A minibinder for the flagellar regulator FlhD

The starting design was a minibinder of 91 residues that laid its first two helices against FlhD, a flagellar transcriptional regulator from Paraburkholderia. All structures and binding outcomes here came from computation, and none was measured.

The target sequence: MSNDEDLLDEISDWNRTYLRLAQRLILEDRRNGTSIFGFSDEMTTLIGELTPSQIDALATSVELVCQLHTGPASIFASILH

The starting binder: MKKKLSKEELLFLRLSFYKEMVENYREIRYNAKKGGYLNSKTYKIAKEFFREKMDKMKKSIEKSADDKKKVEKKLAIFDEYLEKEEKKEEQ

The two are predicted to dock like this:
């Protein structure tokens, strides 16, 4: 059994679906989305501008994307540049 | 994967990941309550997402554990904590 690969896939799937959800909610209602997720205005703009390819890159590059409100924005900046 | 992890290491990581999911859900709820958005469509969608994903990870942890009763106890503590906070905040 490949339990290592299963766990990494589960984390990547969670990160991907979390980012897609966050982006969806921000685009539908920026004020509520920003407030609920606790994002800065800068992070909210970055999340809203992510392409599907950028979301996939973040999902596989970061172990726990759900900590965006507490993590440095520089991680996302490196993906966008 | 560059390193192979033991069964115990993988279980520990799953539990740590579940803990992070629970902490993030707590924070989402706190932010929604603070902002007055607990009844909003935005919060309800986010809540359902976290509950679904936490349940899926919990089942994955139970499936992979040697001592399922011990793991179920640990997982239930997180669930009870979340339910207690939600009821307390509704008063």
């Amino acid at each position: 059994m490949s339990n290592d690969e299963d766990l990494l896939d589960e984390i990547s799937d969670w990160n991907r679906t979390y980012l897609r959800l966050a982006q969806r909610l921000i685009l539908e209602d920026r004020r509520n989305g920003t407030s609920i997720f606790g994002f800065s205005d800068e992070m909210t703009t970055l999340i809203g501008e992510l392409t599907p390819s950028q979301i996939d890159a973040l999902a596989t590059s970061v172990e726990l994307v759900c900590q965006l409100h507490t993590g440095p924005a520089s991680i996302f900046a490196s993906i966008l540049h | 994967m560059k390193k192979k992890l033991s069964k115990e290491e993988l279980l520990f990581l799953r539990l740590s990941f579940y803990k992070e999911m629970v902490e993030n859900y707590r924070e989402i709820r706190y932010n929604a309550k603070k902002g007055g958005y607990l009844n909003s469509k935005t919060y309800k969608i986010a809540k359902e997402f976290f509950r679904e994903k936490m349940d899926k990870m919990k089942k994955s942890i139970e499936k992979s554990a040697d001592d399922k009763k011990k793991v179920e106890k640990k997982l239930a503590i997180f669930d009870e904590y979340l339910e207690k906070e939600e009821k307390k905040e509704e008063q």

The binder's Phe17, Met21, Phe49 and Phe50 gathered around the target's Trp14. Toward one end, binder Arg14 and Lys53 formed salt bridges with target Glu10 and Asp13; toward the other, binder Ile28, Tyr37 and Thr42 met target Ile36. Each candidate carried mutations in the binder and was compared with the reference, the best design up to that point.

1. Honestly, the Arg14Gln and Glu20Ala mutant looked like a big step backward in predicted binding. Both sites lay in helix 1. Gln14 still touched target Leu7 but, being uncharged, lost the salt bridge to Glu10, while Ala20 gave up a hydrogen bond to target Gln67. Either loss could have mattered.

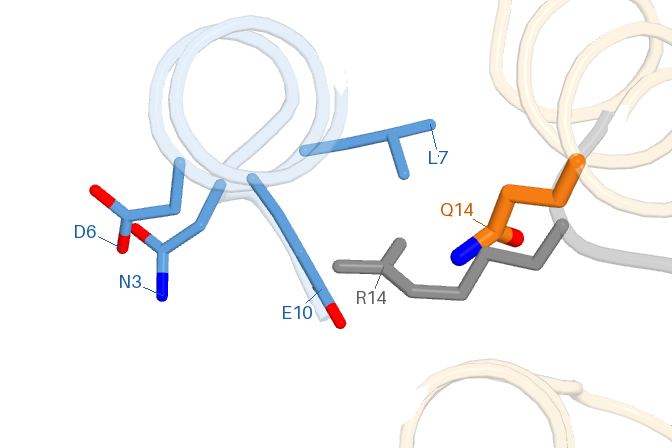
Arg14Gln near target Leu7 and Glu10, with the old side chain gray, the new one orange and target residues blue, as in all the close-ups. Only one of the repeated predictions is pictured each time, with dashes for its possible hydrogen bonds; some don't hold up in repeat predictions, and the text doesn't count them.

2. Bottom line on Leu10Phe with Phe49Ile: much poorer predicted binding. In helix 1, Leu10 had rested on target Asn3, Asp4 and Leu7; in helix 2, Phe49 had spanned target Trp14, Thr17, Tyr18 and Leu21. The candidate could not be placed reliably, so crowding at 10 and a missing ring at 49 were only possible explanations.

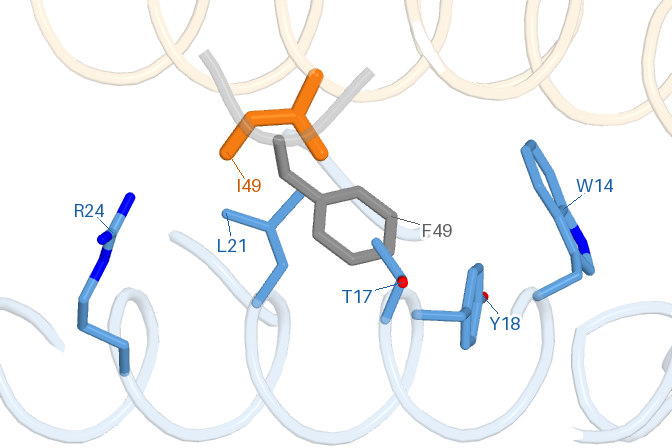
Phe49Ile beside target Trp14, Thr17, Tyr18 and Leu21.

3. According to the structural model, Asn24Thr with Tyr37Leu increased binding. Thr24, in helix 1, kept the contact with target Cys66 and added Tyr18, perhaps because its methyl group suited an aromatic neighbor. Leu37, in the following loop, held target Asn32 and Ile36 but released Ser35. The pair went forward together as the reference.

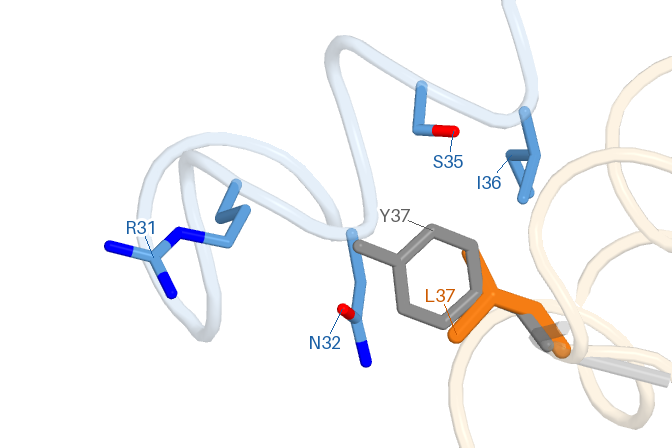
Tyr37Leu near target Asn32, Ser35 and Ile36.

4. What was modeled next was Glu27Arg with Phe49Leu, and it appeared to impair binding. Arg27, in helix 1, kept a hydrogen bond to target His69 and added one to the backbone of Cys66. Leu49, however, retained target Thr17 and Leu21 while losing Tyr18. That lost aromatic contact may have outweighed the new bond.

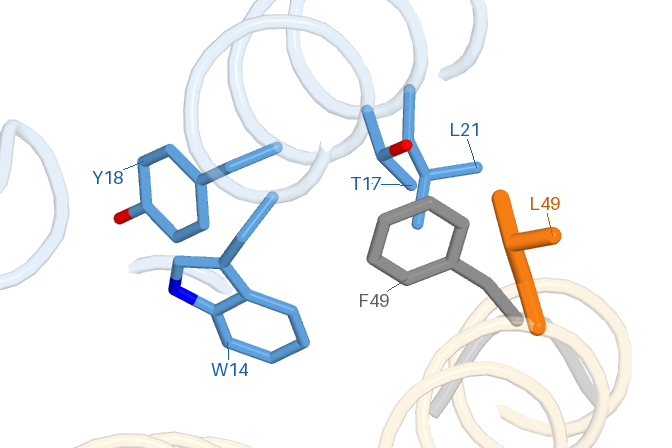
Phe49Leu facing target Thr17, Tyr18 and Leu21.

5. Leu13Trp, Glu20Tyr, Thr24Leu and Asn31Tyr, all in the binder's first helix, left predicted binding about as it was. Trp13 stayed on target Leu7, and Tyr20 and Leu24 both reached target Trp14. But Tyr31 traded a hydrogen bond to the backbone of target Ile36 for contact with Gly38, and binder Phe50 lost Trp14. Gains and losses seemed to cancel, and the reference stood.

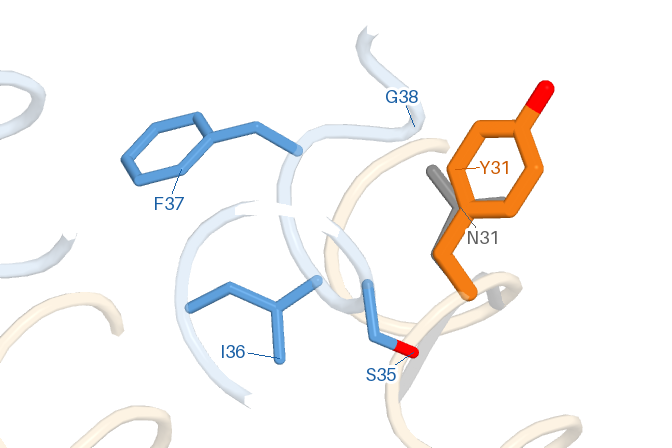
Asn31Tyr beside target Ile36 and Gly38.

6. Introducing Leu5Ile, Phe17Tyr, Ala46Val and Lys53Tyr gave no real shift in predicted binding. Tyr17 hydrogen-bonded to the backbone of target Val62 but left Trp14. In helix 2, Tyr53 bonded to target Asp13 and Thr17, and Val46 reached target Phe37. Against those gains, Ile5 loosened from target Asp4, and binder Thr24, Glu27 and Ile28 shed contacts. Nothing was kept.

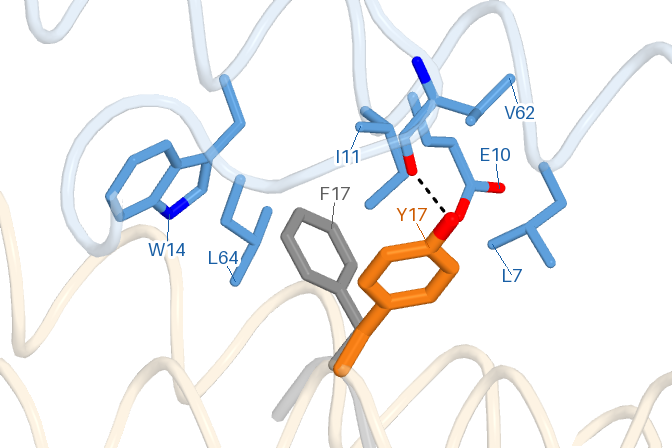
Phe17Tyr among target Leu7, Ile11, Trp14 and Val62.

7. Honestly, the Leu10Val and Leu13Lys mutant looked like a wash in the predictions. Val10 still met target Asn3 and Asp4, and Lys13 still lay against target Leu7, presumably through the hydrocarbon part of its side chain. This end of helix 1 apparently did not require leucine, but the reference was unchanged.

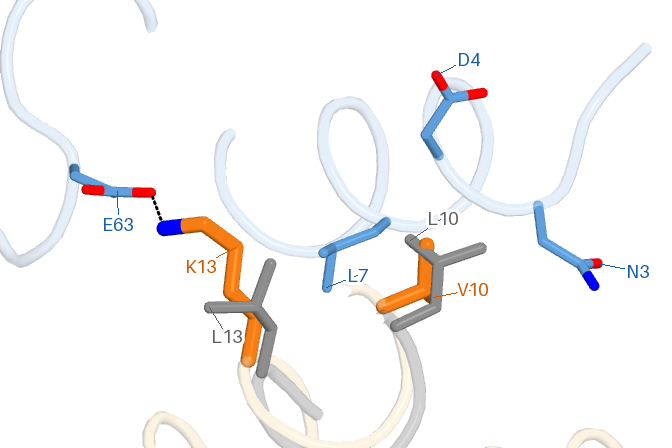
Leu10Val and Leu13Lys near target Asn3, Asp4 and Leu7.

8. Bottom line on Met57Leu with Glu89Asp: improved predicted binding. In helix 2, Leu57 only grazed target Glu10, which methionine had contacted more fully, and position 89 in helix 3 had no lasting contact either way. Binder Phe17 gained target Glu10 and lost Leu64. The contacts did not explain the improvement, but both mutations entered the reference.

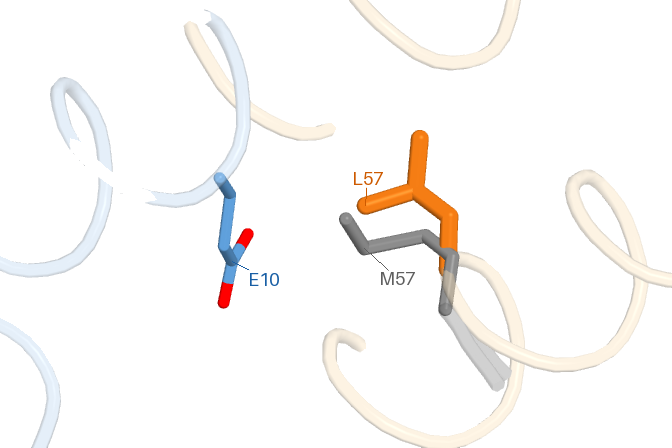
Met57Leu beside target Glu10.

9. According to the structural model, Glu20Asn with Leu75Phe left binding essentially unaffected. Glu20 had been hydrogen-bonding to target Thr70, whereas the shorter Asn20 merely brushed His69. Position 75, in helix 3, stayed clear of the target. The bond from position 20 seemed dispensable, though neither mutation was adopted here.

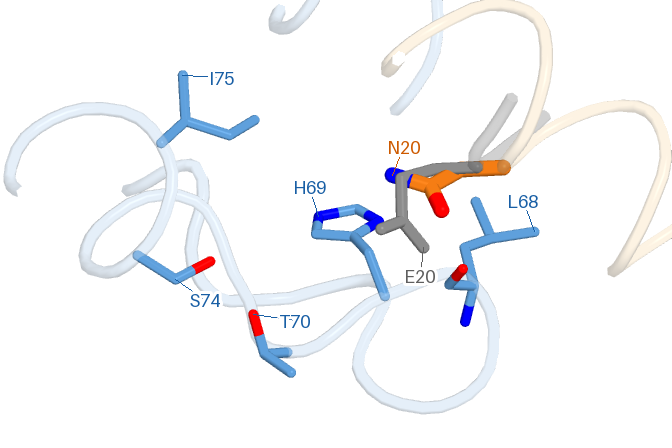
Glu20Asn near target His69 and Thr70.

10. The next model combined Leu5Ala, Leu13Lys, Leu37Met and Phe49Leu, and binding appeared severely impaired. Ala5, in the opening loop, scarcely reached target Asp4, and both it and Lys13 lost target Ile79. Met37 let go of target Asn32, and Leu49 lost target Trp14 and Tyr18. The interface had thinned in several places, so no single mutation could be blamed.

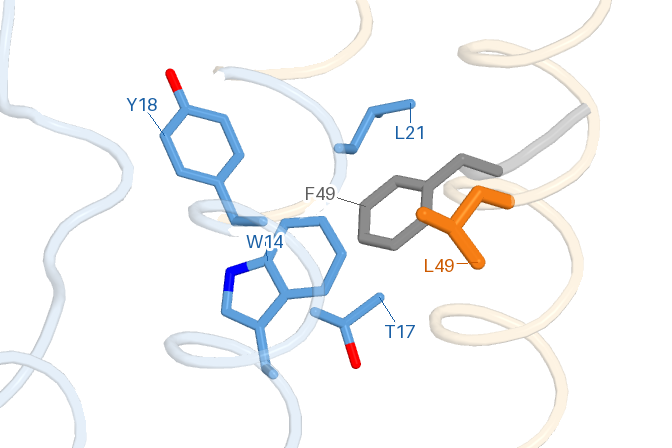
Phe49Leu opposite target Trp14, Thr17, Tyr18 and Leu21.

11. Arg14Asn and Lys53Met in the binder weakened predicted binding. Asn14 touched target Leu7 in place of the salt bridge to Glu10. Met53 stayed on target Trp14 but lost Thr17 and the salt bridge to Asp13, and the binder shifted. Those positive charges had probably helped align it along this acidic stretch of helix.

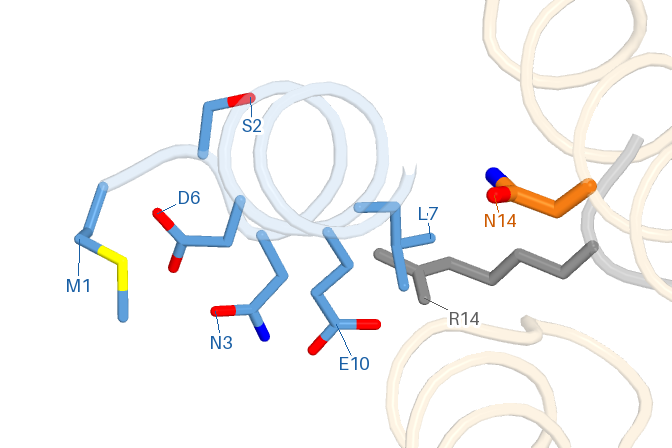
Arg14Asn near target Leu7 and Glu10.

12. Introducing Lys4Pro, Leu10Tyr, Thr42Asn and Phe50Tyr brought a steep decline in predicted binding. Lys4 had been peripheral, and Leu10 had met target Asn3 and Asp4. In helix 2, Thr42 had nestled against target Leu25, Asn32 and Ile36, and Phe50 against target Trp14 and Tyr18. Added polarity may have suited those largely nonpolar sites poorly, but no dependable binding arrangement emerged to check this against.

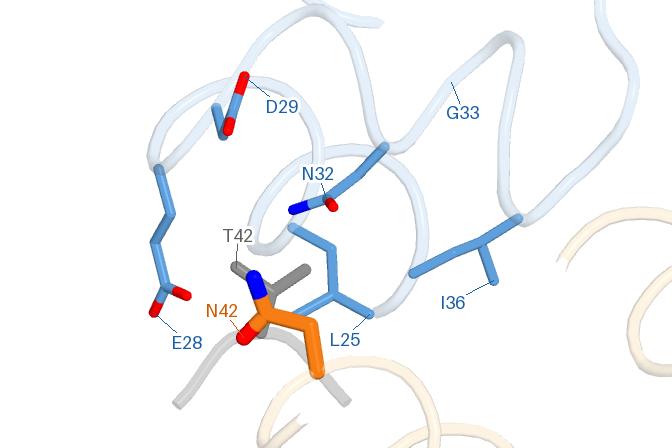
Thr42Asn among target Leu25, Asn32 and Ile36.

13. Honestly, the Phe17Asp and Ala32Leu mutant looked like a major setback in the predictions. In helix 1, Phe17 had covered target Glu10, Ile11 and Trp14, while Ala32 had just skimmed target Ile36. The candidate's position on the target was uncertain. A carboxylate against nonpolar side chains and beside a glutamate was the likelier problem, although Leu32 could have contributed.

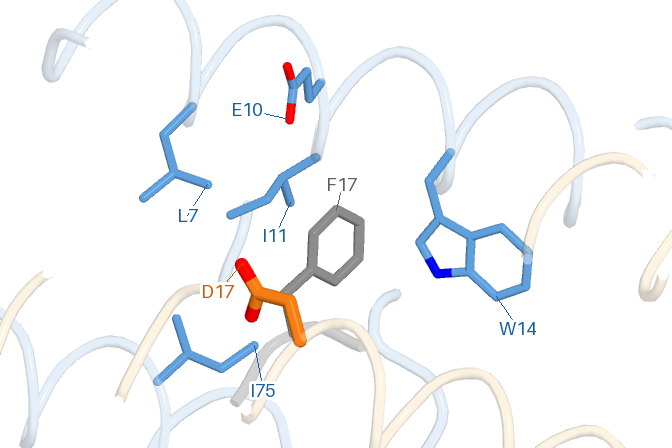
Phe17Asp, laid onto the reference pose, near target Glu10, Ile11 and Trp14.

14. Bottom line on Lys4Arg, Arg14Gln, Ala46Leu and Phe49Leu: far poorer predicted binding. Arg4 remained marginal, and Leu46 settled against target Leu21, Leu25 and Phe37. However, Gln14 forfeited the salt bridge to target Glu10, Leu49 lost target Tyr18, and binder Ile28 left target Ile36 and Phe37. The new hydrophobic contacts apparently could not compensate.

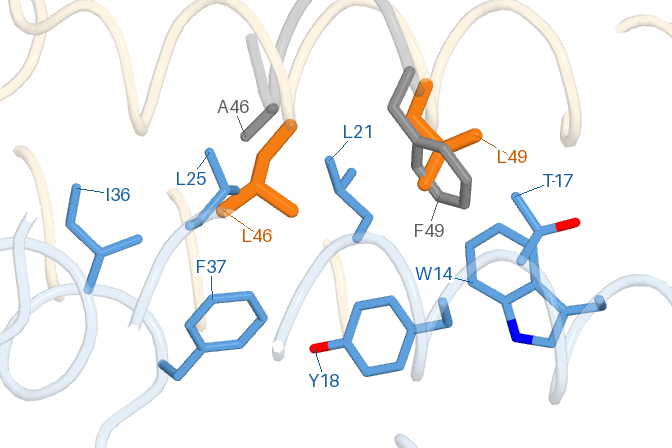
Phe49Leu and Ala46Leu near target Tyr18, Leu21, Leu25 and Phe37.

15. According to the structural model, Leu10Ile, Phe17Leu, Ile28Val and Leu75Phe together increased binding. Leu17 preserved the contacts with target Glu10, Ile11 and Trp14, and Val28 those with target Ile36 and Phe37. Ile10 kept target Asn3 but dropped Asp4, while Phe75 stayed off the interface. Smaller side chains may have fitted more easily, though the contacts gave no clear reason. All four joined the reference.

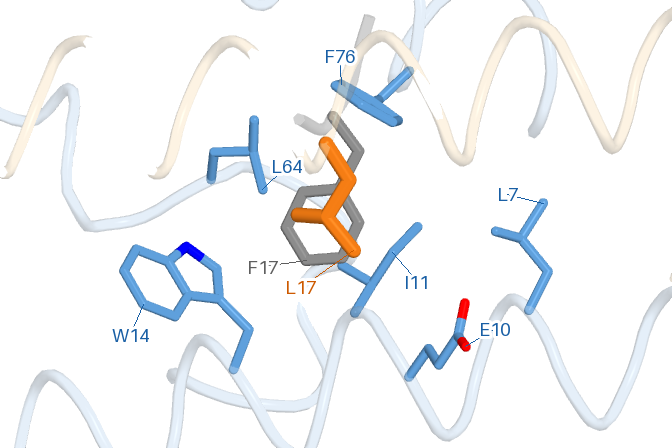
Phe17Leu against target Glu10, Ile11 and Trp14.

16. What was modeled here was Leu5Phe with Leu17Trp, and it appeared to impair binding. Phe5 kept the backbone hydrogen bond and contact with target Asp4. Trp17 retained its neighbors and added target Leu7, yet binder Lys53 lost its salt bridge to target Asp13. The bulky indole may have disturbed the fit nearby.

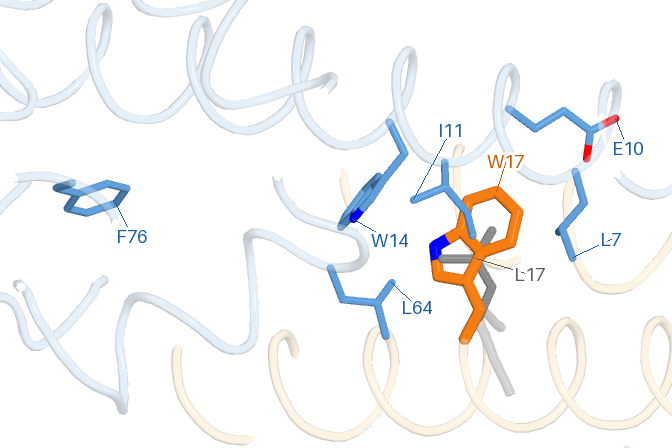
Leu17Trp among target Leu7, Glu10, Ile11 and Trp14.

17. Ile10Trp, Leu13Val, Arg14Tyr and Phe49Leu in the binder greatly weakened predicted binding. Trp10 moved from target Asn3 to Asp4 and Leu7, and Val13 stayed on that same leucine. Tyr14 exchanged the salt bridge to target Glu10 for a hydrogen bond to the backbone of Leu7, and Leu49 lost target Trp14 and Tyr18. The losses at 14 and 49 echoed earlier candidates and were the leading suspects.

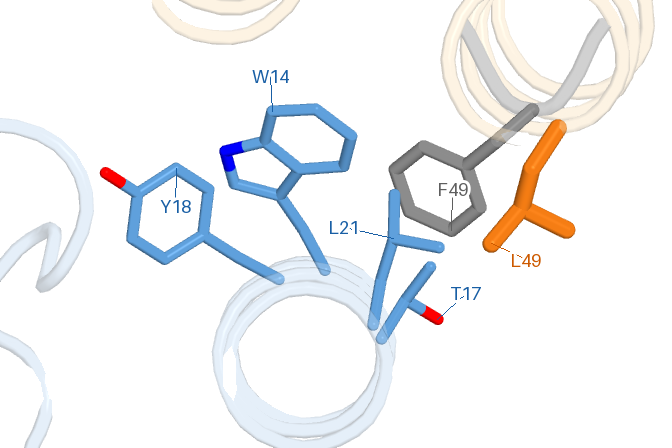
Phe49Leu alongside target Trp14, Thr17, Tyr18 and Leu21.

18. Introducing Lys4Asn and Ile77Leu produced no appreciable shift in predicted binding. Position 4, in the opening loop, hardly met target Asp4 with either side chain, and position 77 in helix 3 made no sustained contact. Both sites seemed peripheral, and the reference stayed.

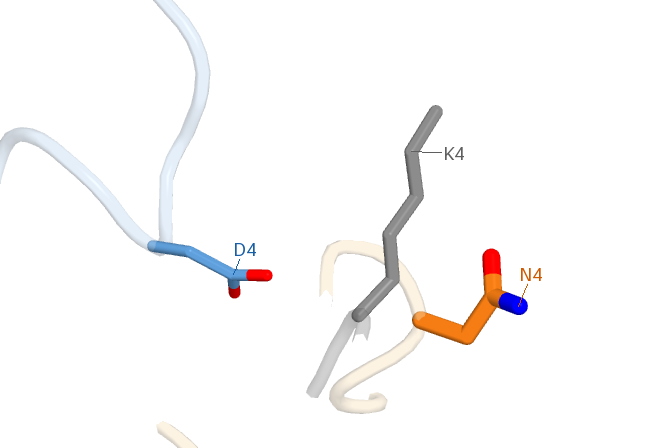
Lys4Asn near target Asp4.

19. Honestly, the Lys4Arg, Glu20Tyr, Phe49Trp and Leu57Pro mutant looked like a long step backward in predicted binding. Arg4 and Tyr20 made only glancing contacts, and Trp49 reached the same target residues as phenylalanine had. Pro57 lost a faint contact with target Glu10, and binder Leu17 came off target Trp14. Proline may have distorted helix 2, so tryptophan at 49 could not be judged alone.

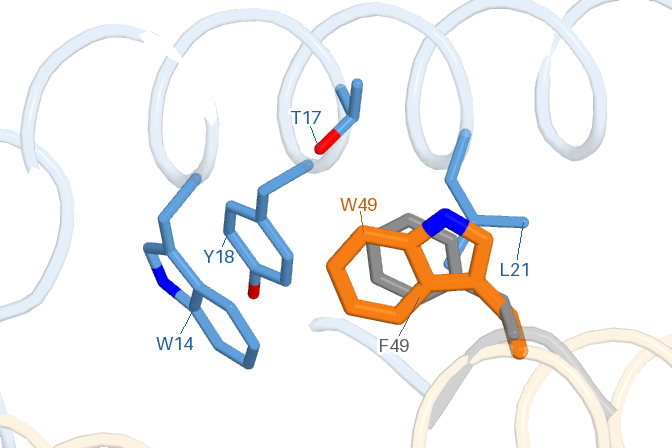
Phe49Trp facing target Trp14, Thr17, Tyr18 and Leu21.

The best design overall was candidate 15, with a confidently modeled interface and far better predicted binding than the start. It carried Leu10Ile, Phe17Leu, Asn24Thr, Ile28Val, Tyr37Leu, Met57Leu, Leu75Phe and Glu89Asp.

Its sequence: MKKKLSKEEILFLRLSLYKEMVETYREVRYNAKKGGLLNSKTYKIAKEFFREKMDKLKKSIEKSADDKKKVEKKFAIFDEYLEKEEKKDEQ

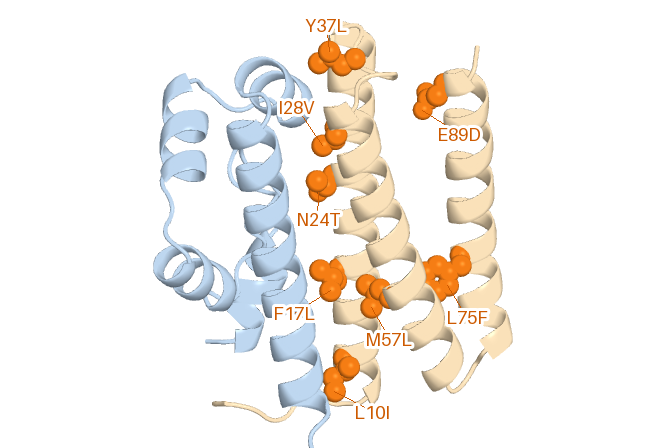
The final complex, with the target pale blue, the binder pale orange and side chains that differ from the start as orange spheres.

So what did this target want? The predictions favored a nonpolar center around its Trp14 and Tyr18, supplied by the binder's Leu17, Met21, Thr24, Phe49 and Phe50. They favored positive charge opposite its Glu10 and Asp13, from binder Arg14 and Lys53, although tyrosine at 53 was tolerated in one combination. Around the target's Ile36, they favored modest side chains, binder Val28, Leu37 and Thr42, with Asn31 hydrogen-bonding to the target backbone.

Mutations always came in groups, so the cautions were inferences. Every candidate that replaced binder Arg14 or Phe49 was predicted to bind worse, as were those with an aromatic ring at 10, aspartate or tryptophan at 17, or proline in helix 2. The predictions favored avoiding those changes, keeping the salt bridges and Phe49, and using compact aliphatic side chains at binder positions 10, 17 and 28.